Researcher: The target is peptidase M23, from Bacillaceae, possibly just one domain of it.

Target sequence: MQYNQEADRTANRQVKNALELAVHDAALALDEAQLAQGNIVFDQVQARDNFNQSLVNNLELKSFSNKFFEPEVDSYYQDEFEVERIEFLDDSNATFPMDYNNNQYNIVERVNGPSIVAVLSTKSPRYFRGEGINIRKAVVYEYFK

Starting minibinder, 93 residues: QRRRDYDDDDGDEDVTYLRADYRDILYHLERLVRRIGSLSPQERQSLLELARFLLRQVREEAAANPDQSPEERQESREYEQALLRVIEILESQ

Predicted complex (target, then binder):
């Protein structure tokens, strides 16, 4: 029982930190032609590639699909990861400031500039009996404007 | 350095709010000005306005945080100098 509680706590921290890093890596992918015209617009293909590579590296995963990742054989994690959402708000599809509302993830936020919203989930590992708890983390990463 | 109070139990937050680092934009500015011949006059003006905006942000942050470590202060100066170089290149055309 005590090992399962430590596993839950560790997984909560690691998933949160990995998601933060992955969203940062995604946010580096700007469309430079749009930037030259004064617009902050994400290069979504590159951003998704950066995001996925960051998750693979930081959580020791295998890329299975664009939404689902399986742990490597030596990974701390025992269950698949799901990227439940990765959403891009930028000058190509929004006017800032705006009210962003996502009831599914309890996100209600006034964003003042281009943003990435990402949600990642898995189950905490178990070394004894029982199923892991569901771990779901969300990050809202905002550029100033 | 902290924009908001943090909970002591960082592992329990379901939603994290982060602000972008303006240094990420500098990387792109430097790439674009290396190809300045491919930029229209309008594009050069837009980039100049952006670079000037970022320069103001860097200076305001430095002024608001006089207790920066020597390493943080040096990074801020290097970022400011890179922006000034970008501005100089854009103004020269």
């Amino acid at each position: 029982m005590q090992y399962n509680q430590e596993a839950d706590r560790t997984a909560n921290r690691q998933v949160k930190n990995a998601l933060e890093l992955a969203v940062h890596d995604a946010a580096l992918a700007l469309d430079e032609a749009q930037l030259a015209q004064g617009n902050i617009v994400f290069d979504q293909v590159q951003a998704r590639d950066n995001f996925n590579q960051s998750l693979v590296n930081n959580l020791e995963l295998k890329s299975f699909s664009n939404k689902f990742f399986e742990p490597e054989v030596d990974s701390y994690y025992q269950d698949e990861f799901e990227v439940e959402r990765i959403e891009f708000l930028d000058d190509s599809n929004a006017t800032f400031p705006m009210d962003y509302n996502n009831n599914q993830y309890n996100i209600v936020e006034r964003v003042n500039g281009p943003s990435i919203v990402a949600v990642l989930s898995t189950k905490s590992p178990r070394y004894f009996r029982g199923e892991g708890i569901n771990i779901r983390k969300a990050v809202v990463y905002e550029y100033f404007k | 350095q902290r924009r908001r109070d943090y909970d002591d139990d960082d592992g329990d937050e379901d939603v994290t709010y982060l602000r972008a680092d303006y240094r990420d934009i500098l990387y792109h500015l430097e790439r674009l000005v290396r190809r300045i011949g491919s930029l229209s006059p309008q594009e050069r003006q837009s980039l100049l306005e952006l670079a000037r905006f970022l320069l103001r942000q860097v200076r305001e942050e430095a002024a608001a945080n006089p207790d920066q470590s020597p390493e943080e202060r040096q990074e801020s100066r290097e970022y400011e100098q890179a922006l000034l170089r970008v501005i100089e290149i854009l103004e020269s055309q």

Where does it sit?

Modeller: A binder strand pairs with the target's strand from A138 to E142, while two binder helices meet the target's stretch from L28 to Q37. Structures and outcomes here are all computed, with no experimental measurement behind them. Each trial mutates the best binder so far, called the parent.

Researcher: The first trial has D to W at position 9, L to K at 18 and L to E at 47. What do they do to the interaction?

Modeller: They are predicted to loosen it greatly, leaving no reliable bound pose. In the parent, L18 lies against target E20, V139 and Y141, L47 rests on target A36, and D9 has no lasting contact. Both leucines become charged, which may be costly, but no single mutation can be blamed.

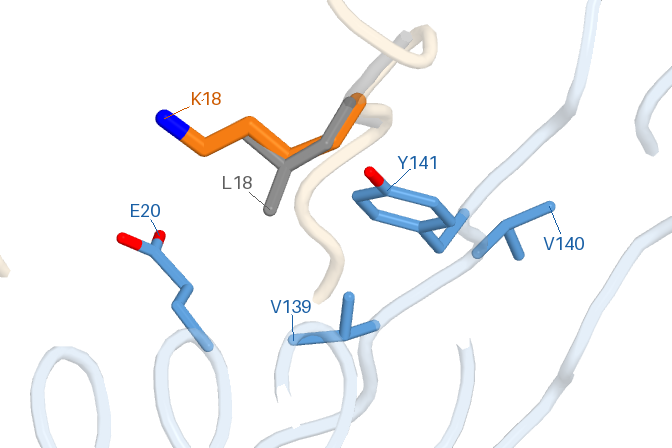
L to K at position 18 near target E20, V139 and Y141, with the old side chain gray, the new one orange and target residues blue. Each close-up shows one of several predicted models, with close polar atoms joined by dashes; the text goes by what most predictions agree on, which may be fewer bonds.

Researcher: Is E to I at position 43, with L to E at 47, an improvement or a regression?

Modeller: A large predicted regression, again without a dependable pose. Both parent residues touch target A36. The two trials share glutamate at 47, which suggests that a charge sits poorly against alanine's methyl group.

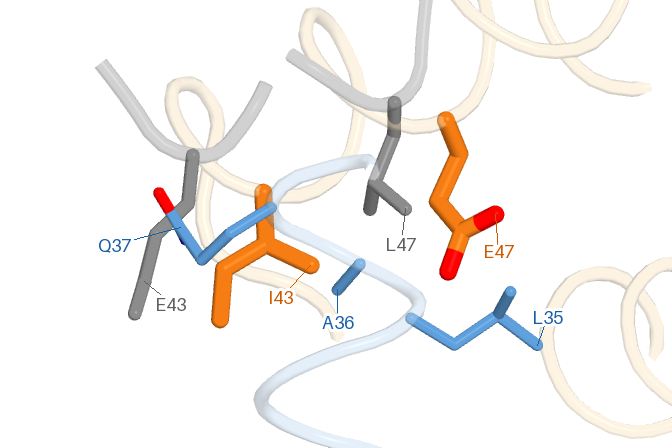
L to E at position 47 and E to I at 43, near target L35, A36 and Q37.

Researcher: Are D to P at position 21, Y to L at 22 and F to H at 53 likely to harm binding?

Modeller: No, they are predicted to help, and this becomes the parent. The new residues only graze the target: P21 at Y141, as before, L22 newly at F144, and H53 at K145 instead of F144. Elsewhere, binder L29 gains target L35 and binder Q57 gains target F144. The helices may seat better, though the credit belongs to the set.

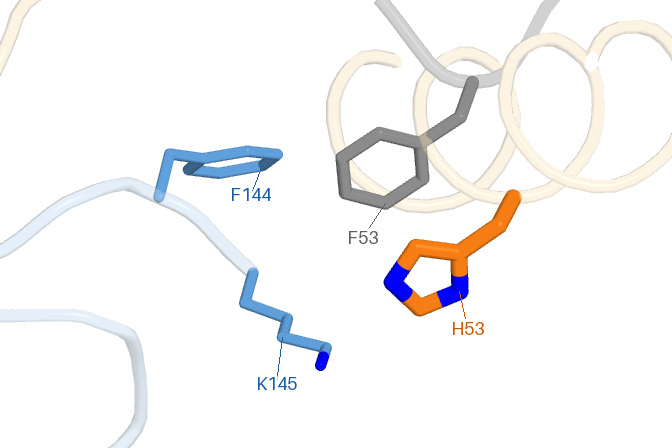
F to H at position 53, near target F144 and K145.

Researcher: With A to Y at position 20, R to E at 31 and L to M at 47, is binding tightened or loosened?

Modeller: Loosened, by the prediction. Binder Y20 adds a backbone hydrogen bond to target F144 but loses the alanine's packing on Y143. Reversing the charge at 31 removes a salt bridge to target E32, and binder H28 lets go of that glutamate too. M47 still touches target A36.

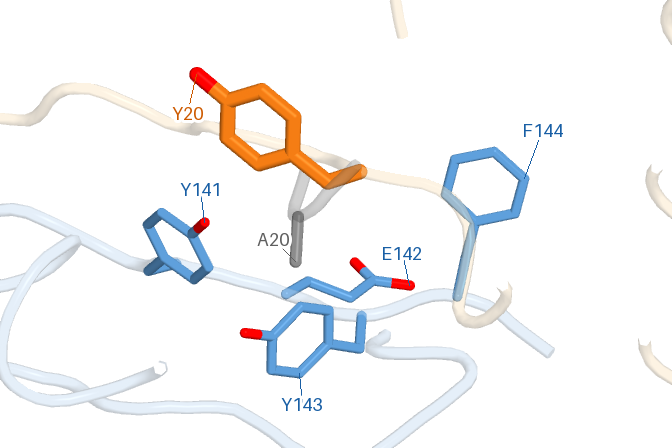
A to Y at position 20, beside target Y141 through F144.

Researcher: I need a binder at least as good as the parent. Does E to N at position 13, with L to I at 47, clear that bar?

Modeller: Yes, it is predicted to match it, so the parent stays. Binder N13 merely brushes target R136 and K137, where the glutamate had no stable contact. I47 preserves the hydrophobic packing on target A36.

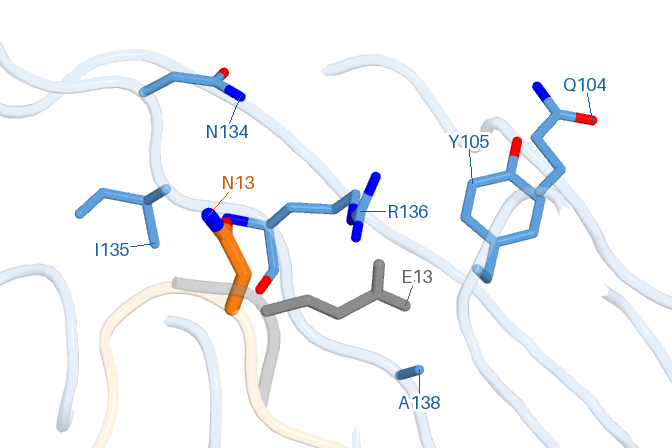
E to N at position 13, near target Y105, R136 and A138.

Researcher: Which way does binding move with G to W at position 11, A to Y at 20 and R to K at 31?

Modeller: Downward, in the prediction. Binder W11 gains packing on target N134 through R136, and K31 keeps the salt bridge to target E32. Y20 reaches target H24 but again loses Y143. Since the charge at 31 survives this time, I suspect the tyrosine is too bulky for the alanine's place.

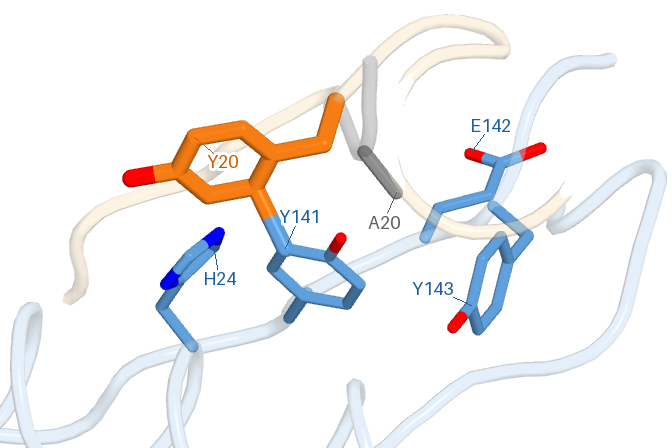
A to Y at position 20, near target H24, Y141 and Y143.

Researcher: Say what L to I at position 18 and L to Y at 47 do to the interaction.

Modeller: They loosen the modelled interaction sharply. Binder I18 retains the leucine's contacts, whereas Y47 hardly reaches target A36, and binder H28 loses target E32. A large ring at 47 may disturb how the helices sit, though an effect of isoleucine cannot be excluded.

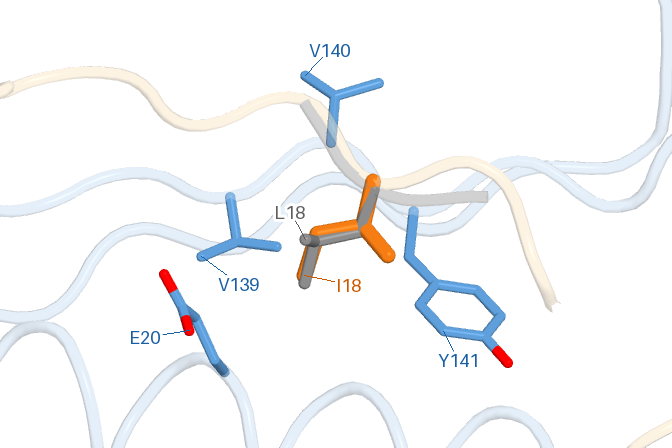
L to I at position 18, near target E20, V139 and Y141.

Researcher: Improvement or regression for I to V at position 25, E to G at 43 and L to V at 54?

Modeller: A large computed regression. Binder V25 still meets target Y143, but G43 has little hold on target A36, and V54 loses the leucine's contact with target F144. All three side chains shrink, plausibly thinning the packing, and glycine may also destabilize its helix.

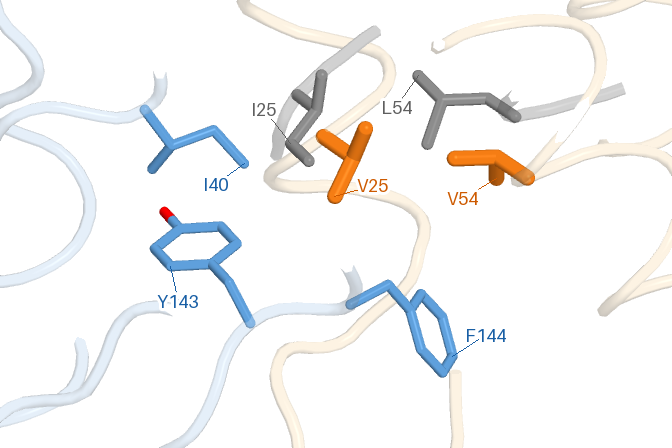
I to V at position 25 and L to V at 54, near target I40, Y143 and F144.

Researcher: Are E to D at position 13, L to I at 47 and Q to R at 81 likely to be harmful?

Modeller: No, they are predicted to be neutral, and the parent stays. Binder D13 just skims target K137, and position 81 has no regular target contact with either residue. Isoleucine at 47 again covers target A36, so it looks like a fair substitute for leucine.

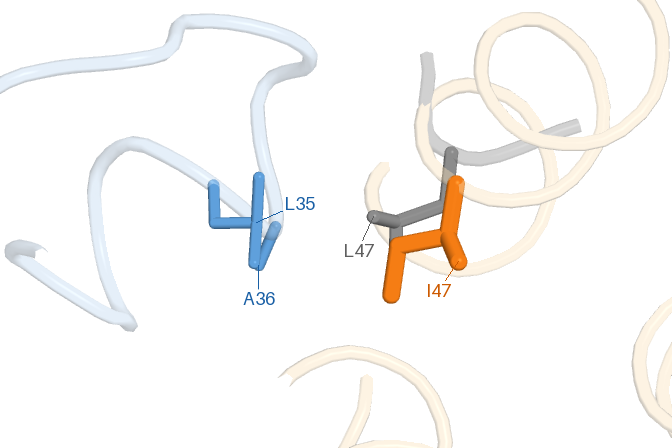
L to I at position 47, near target L35 and A36.

Researcher: Do L to F at position 32 and H to M at 53 tighten binding or loosen it?

Modeller: They are expected to loosen it. Binder F32 keeps target L35 and A36 and adds E32, while M53 gives up a faint contact with target K145. However, binder H28 loses target E32 and binder L29 loses target L35, so the ring may be crowding its neighbours.

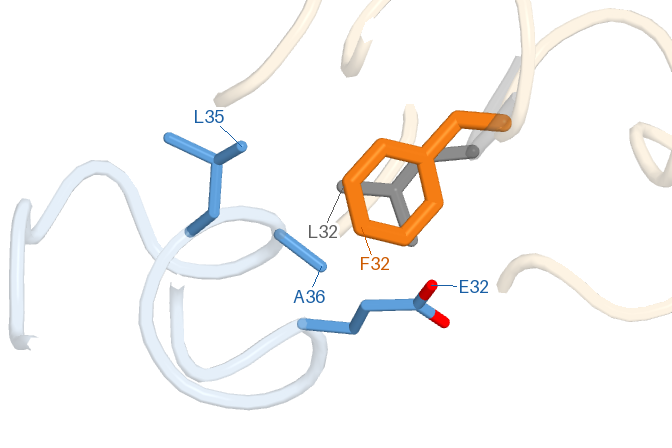
L to F at binder position 32, near target E32, L35 and A36.

Researcher: Does D to L at position 5, with L to R at 18 and D to I at 24, at least equal the parent?

Modeller: Yes, it is predicted to surpass it, and becomes the new parent. Binder L5 packs against target L21 and H24, where the aspartate had no settled contact. R18 forms a salt bridge with target E20 and keeps the strand pairing, despite the like charge of target K16 nearby. I24 adds target H24 and A27 to L28 and Y143. Better hydrophobic cover and charge pairing could both contribute.

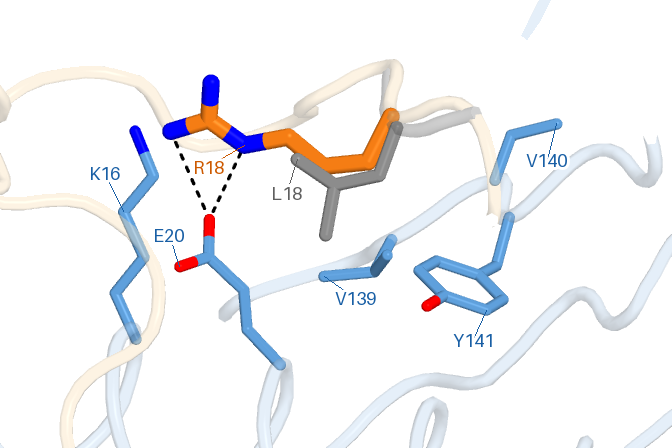
L to R at position 18, near target K16, E20 and Y141.

Researcher: Which direction does binding take with E to Q at position 13 and L to F at 39?

Modeller: Predicted binding goes down. Binder Q13 keeps the backbone hydrogen bond to target K137, and F39 loses only a light touch on target A36. Binder I24 also slips off target A27, but these small changes don't clearly explain the drop.

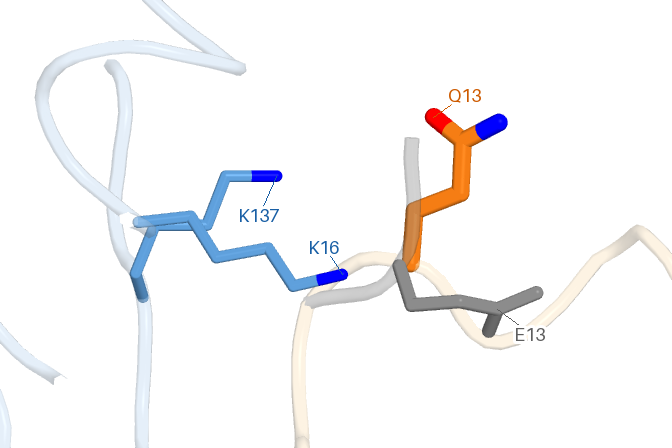
E to Q at position 13, near target K16 and K137.

Researcher: What happens to the interaction with D to T at position 12, R to Q at 18 and E to S at 43?

Modeller: It is predicted to loosen greatly, and the pose shifts. Binder T12 gains backbone pairing with target R136, and S43 hydrogen-bonds to target A36 and Q37. Neutral Q18 still touches target E20 but cannot form the salt bridge. That loss may matter, though the shift makes blame hard to assign.

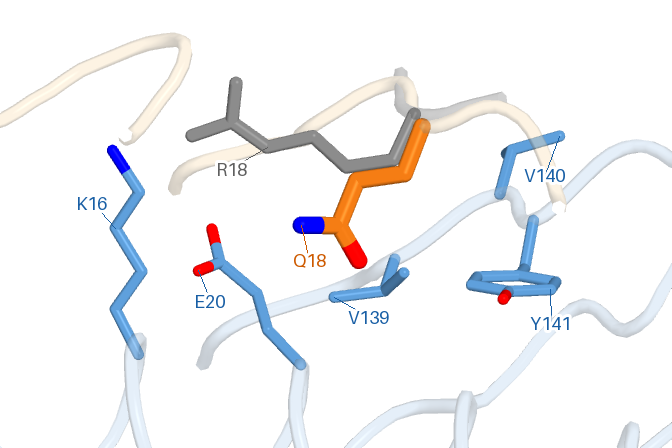
R to Q at position 18, near target K16, E20 and Y141.

Researcher: Is Y to V at position 17, with E to Q at 43, an improvement or a regression?

Modeller: Neither; predicted binding is on par, and the parent stays. Binder V17 packs on target E109, V140 and E142 as the tyrosine did, without its hydrogen bond to E142. Q43 keeps target A36 but drops the hydrogen bond to Q37. Those bonds appear dispensable.

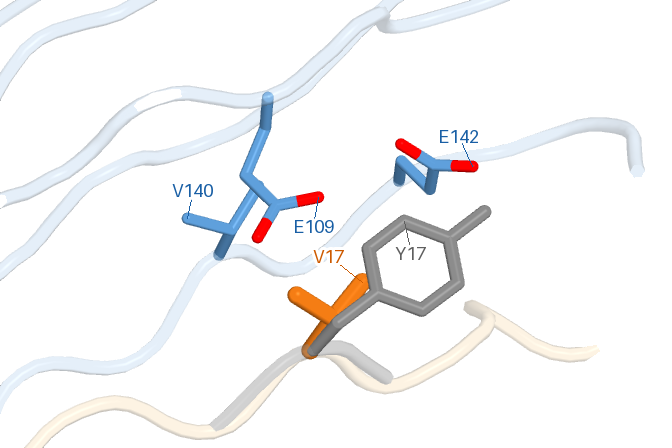
Y to V at position 17, near target E109, V140 and E142.

Researcher: Would R to L at position 2 and R to K at 18 be harmful?

Modeller: No, the computed effect is neutral, so the parent is unchanged. Binder L2 loses the hydrogen bond to the backbone of target N58, while K18 preserves the salt bridge to target E20. Lysine is tolerated here, which further points to glutamate at 47 as the first trial's problem.

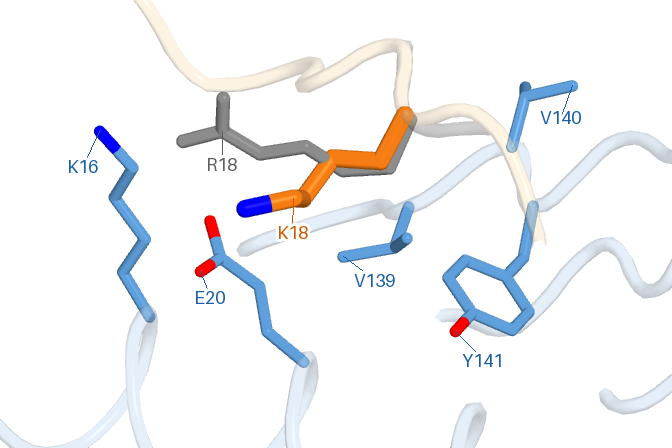
R to K at position 18, near target K16, E20 and Y141.

Researcher: With L to A at positions 22 and 47, is binding tightened or loosened?

Modeller: Loosened, according to the prediction. Binder A22 no longer reaches target F144, and A47 scarcely meets target A36. Alanine seems too short to replace leucine at one or both places.

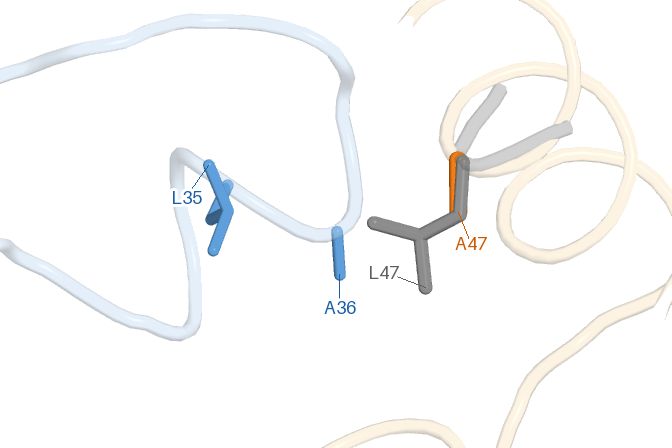
L to A at position 47, near target L35 and A36.

Researcher: Does E to M at position 13, with A to V at 20 and P to I at 21, hold the parent's level?

Modeller: No, it is predicted to fall short, with a shifted pose. Binder M13 trades target K137 for Y105, and I21 trades target H24 for Y141 and E142. V20 loses target Y143 and the backbone pairing with E142. As with tyrosine, this suggests little room at position 20.

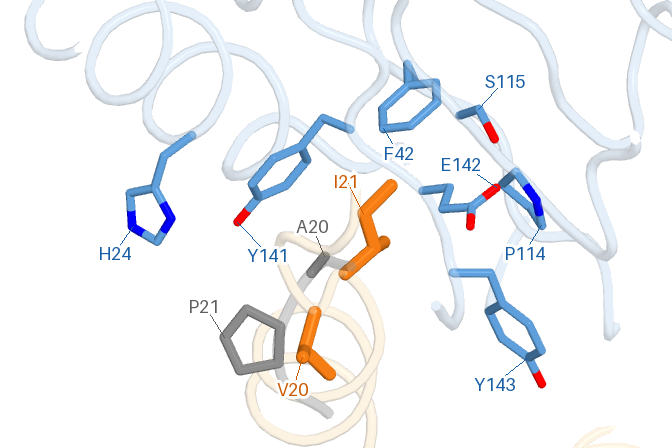
A to V at position 20 and P to I at 21, near target H24, Y141, E142 and Y143.

Researcher: Where does binding go with R to M at position 3, T to I at 16 and H to I at 28?

Modeller: Steeply downward, as modelled. Binder M3 loses target L21 and D25, although those contacts also vanish in neutral trials. I16 keeps the strand pairing but loses the hydrogen bond to target K16. I28 still packs on target L30 and L35, without histidine's hydrogen bonds to E32 and the L28 backbone. Leaving those polar groups unpartnered may be the cost.

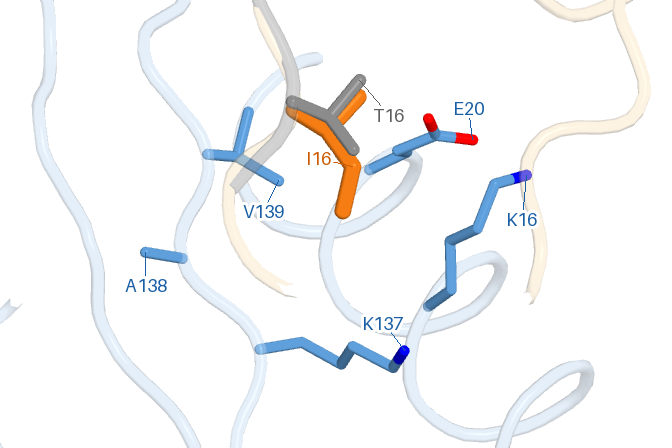
T to I at position 16, near target K16, K137 and V139.

Researcher: What do Q to H at position 57 and Y to L at 79 do to the interaction?

Modeller: They are predicted to tighten it, and both are kept. Binder H57 stays on target F144 but leaves K145, which binder R19 picks up, and binder R35 regains a salt bridge to target E32. Position 79 has no steady target contact before or after, so any effect there is presumably indirect. The contacts don't clearly account for the gain.

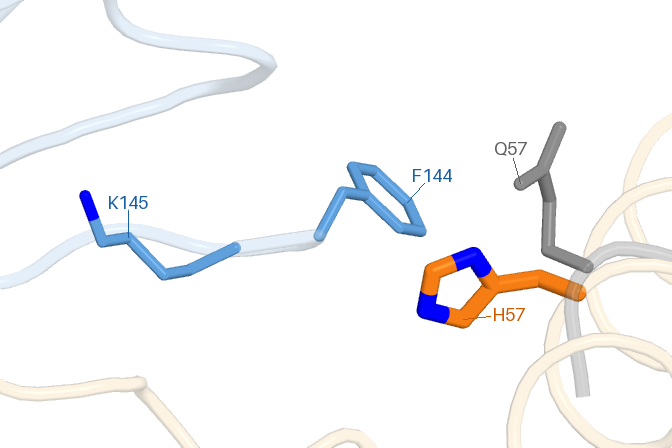
Q to H at position 57, near target F144 and K145.

Researcher: Which design is best overall?

Modeller: That last variant, with a confidently modelled interface and far better predicted binding than the start. It carries L5, R18, P21, L22, I24, H53, H57 and L79.

Final sequence: QRRRLYDDDDGDEDVTYRRAPLRIILYHLERLVRRIGSLSPQERQSLLELARHLLRHVREEAAANPDQSPEERQESRELEQALLRVIEILESQ

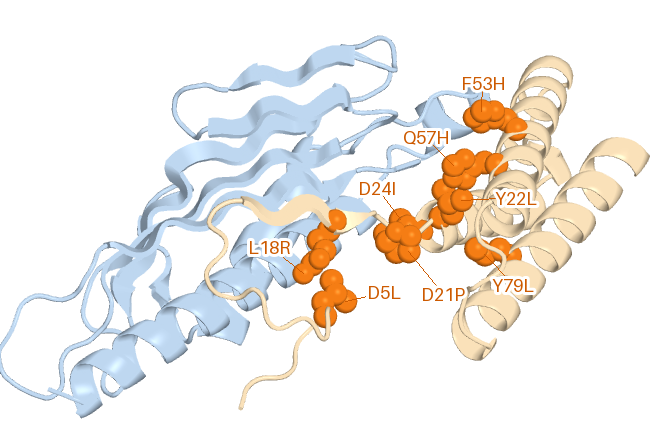
The final complex, with the target pale blue, the binder pale orange and side chains that differ from the start as orange spheres.

Researcher: What does this target want from a binder?

Modeller: The predictions favor backbone pairing from binder positions 14 to 20 along target A138 to E142, with arginine or lysine at 18 facing target E20 and a small alanine at 20. They favor aliphatic side chains at binder 5 and 24 for the target helix from L21 to L28, at 22, 25 and 54 for target Y143 and F144, and at 32 and 47 for target L35 and A36. Around target E32, they favor histidine at binder 28 and positive charge at 31. Glutamate or glutamine suits binder 43.

The cautions are inferences, since mutations come in groups: avoid enlarging binder 20 or 32, shortening the hydrophobic anchors, removing the polar groups at 16 and 28, or placing a negative charge or large ring at 47.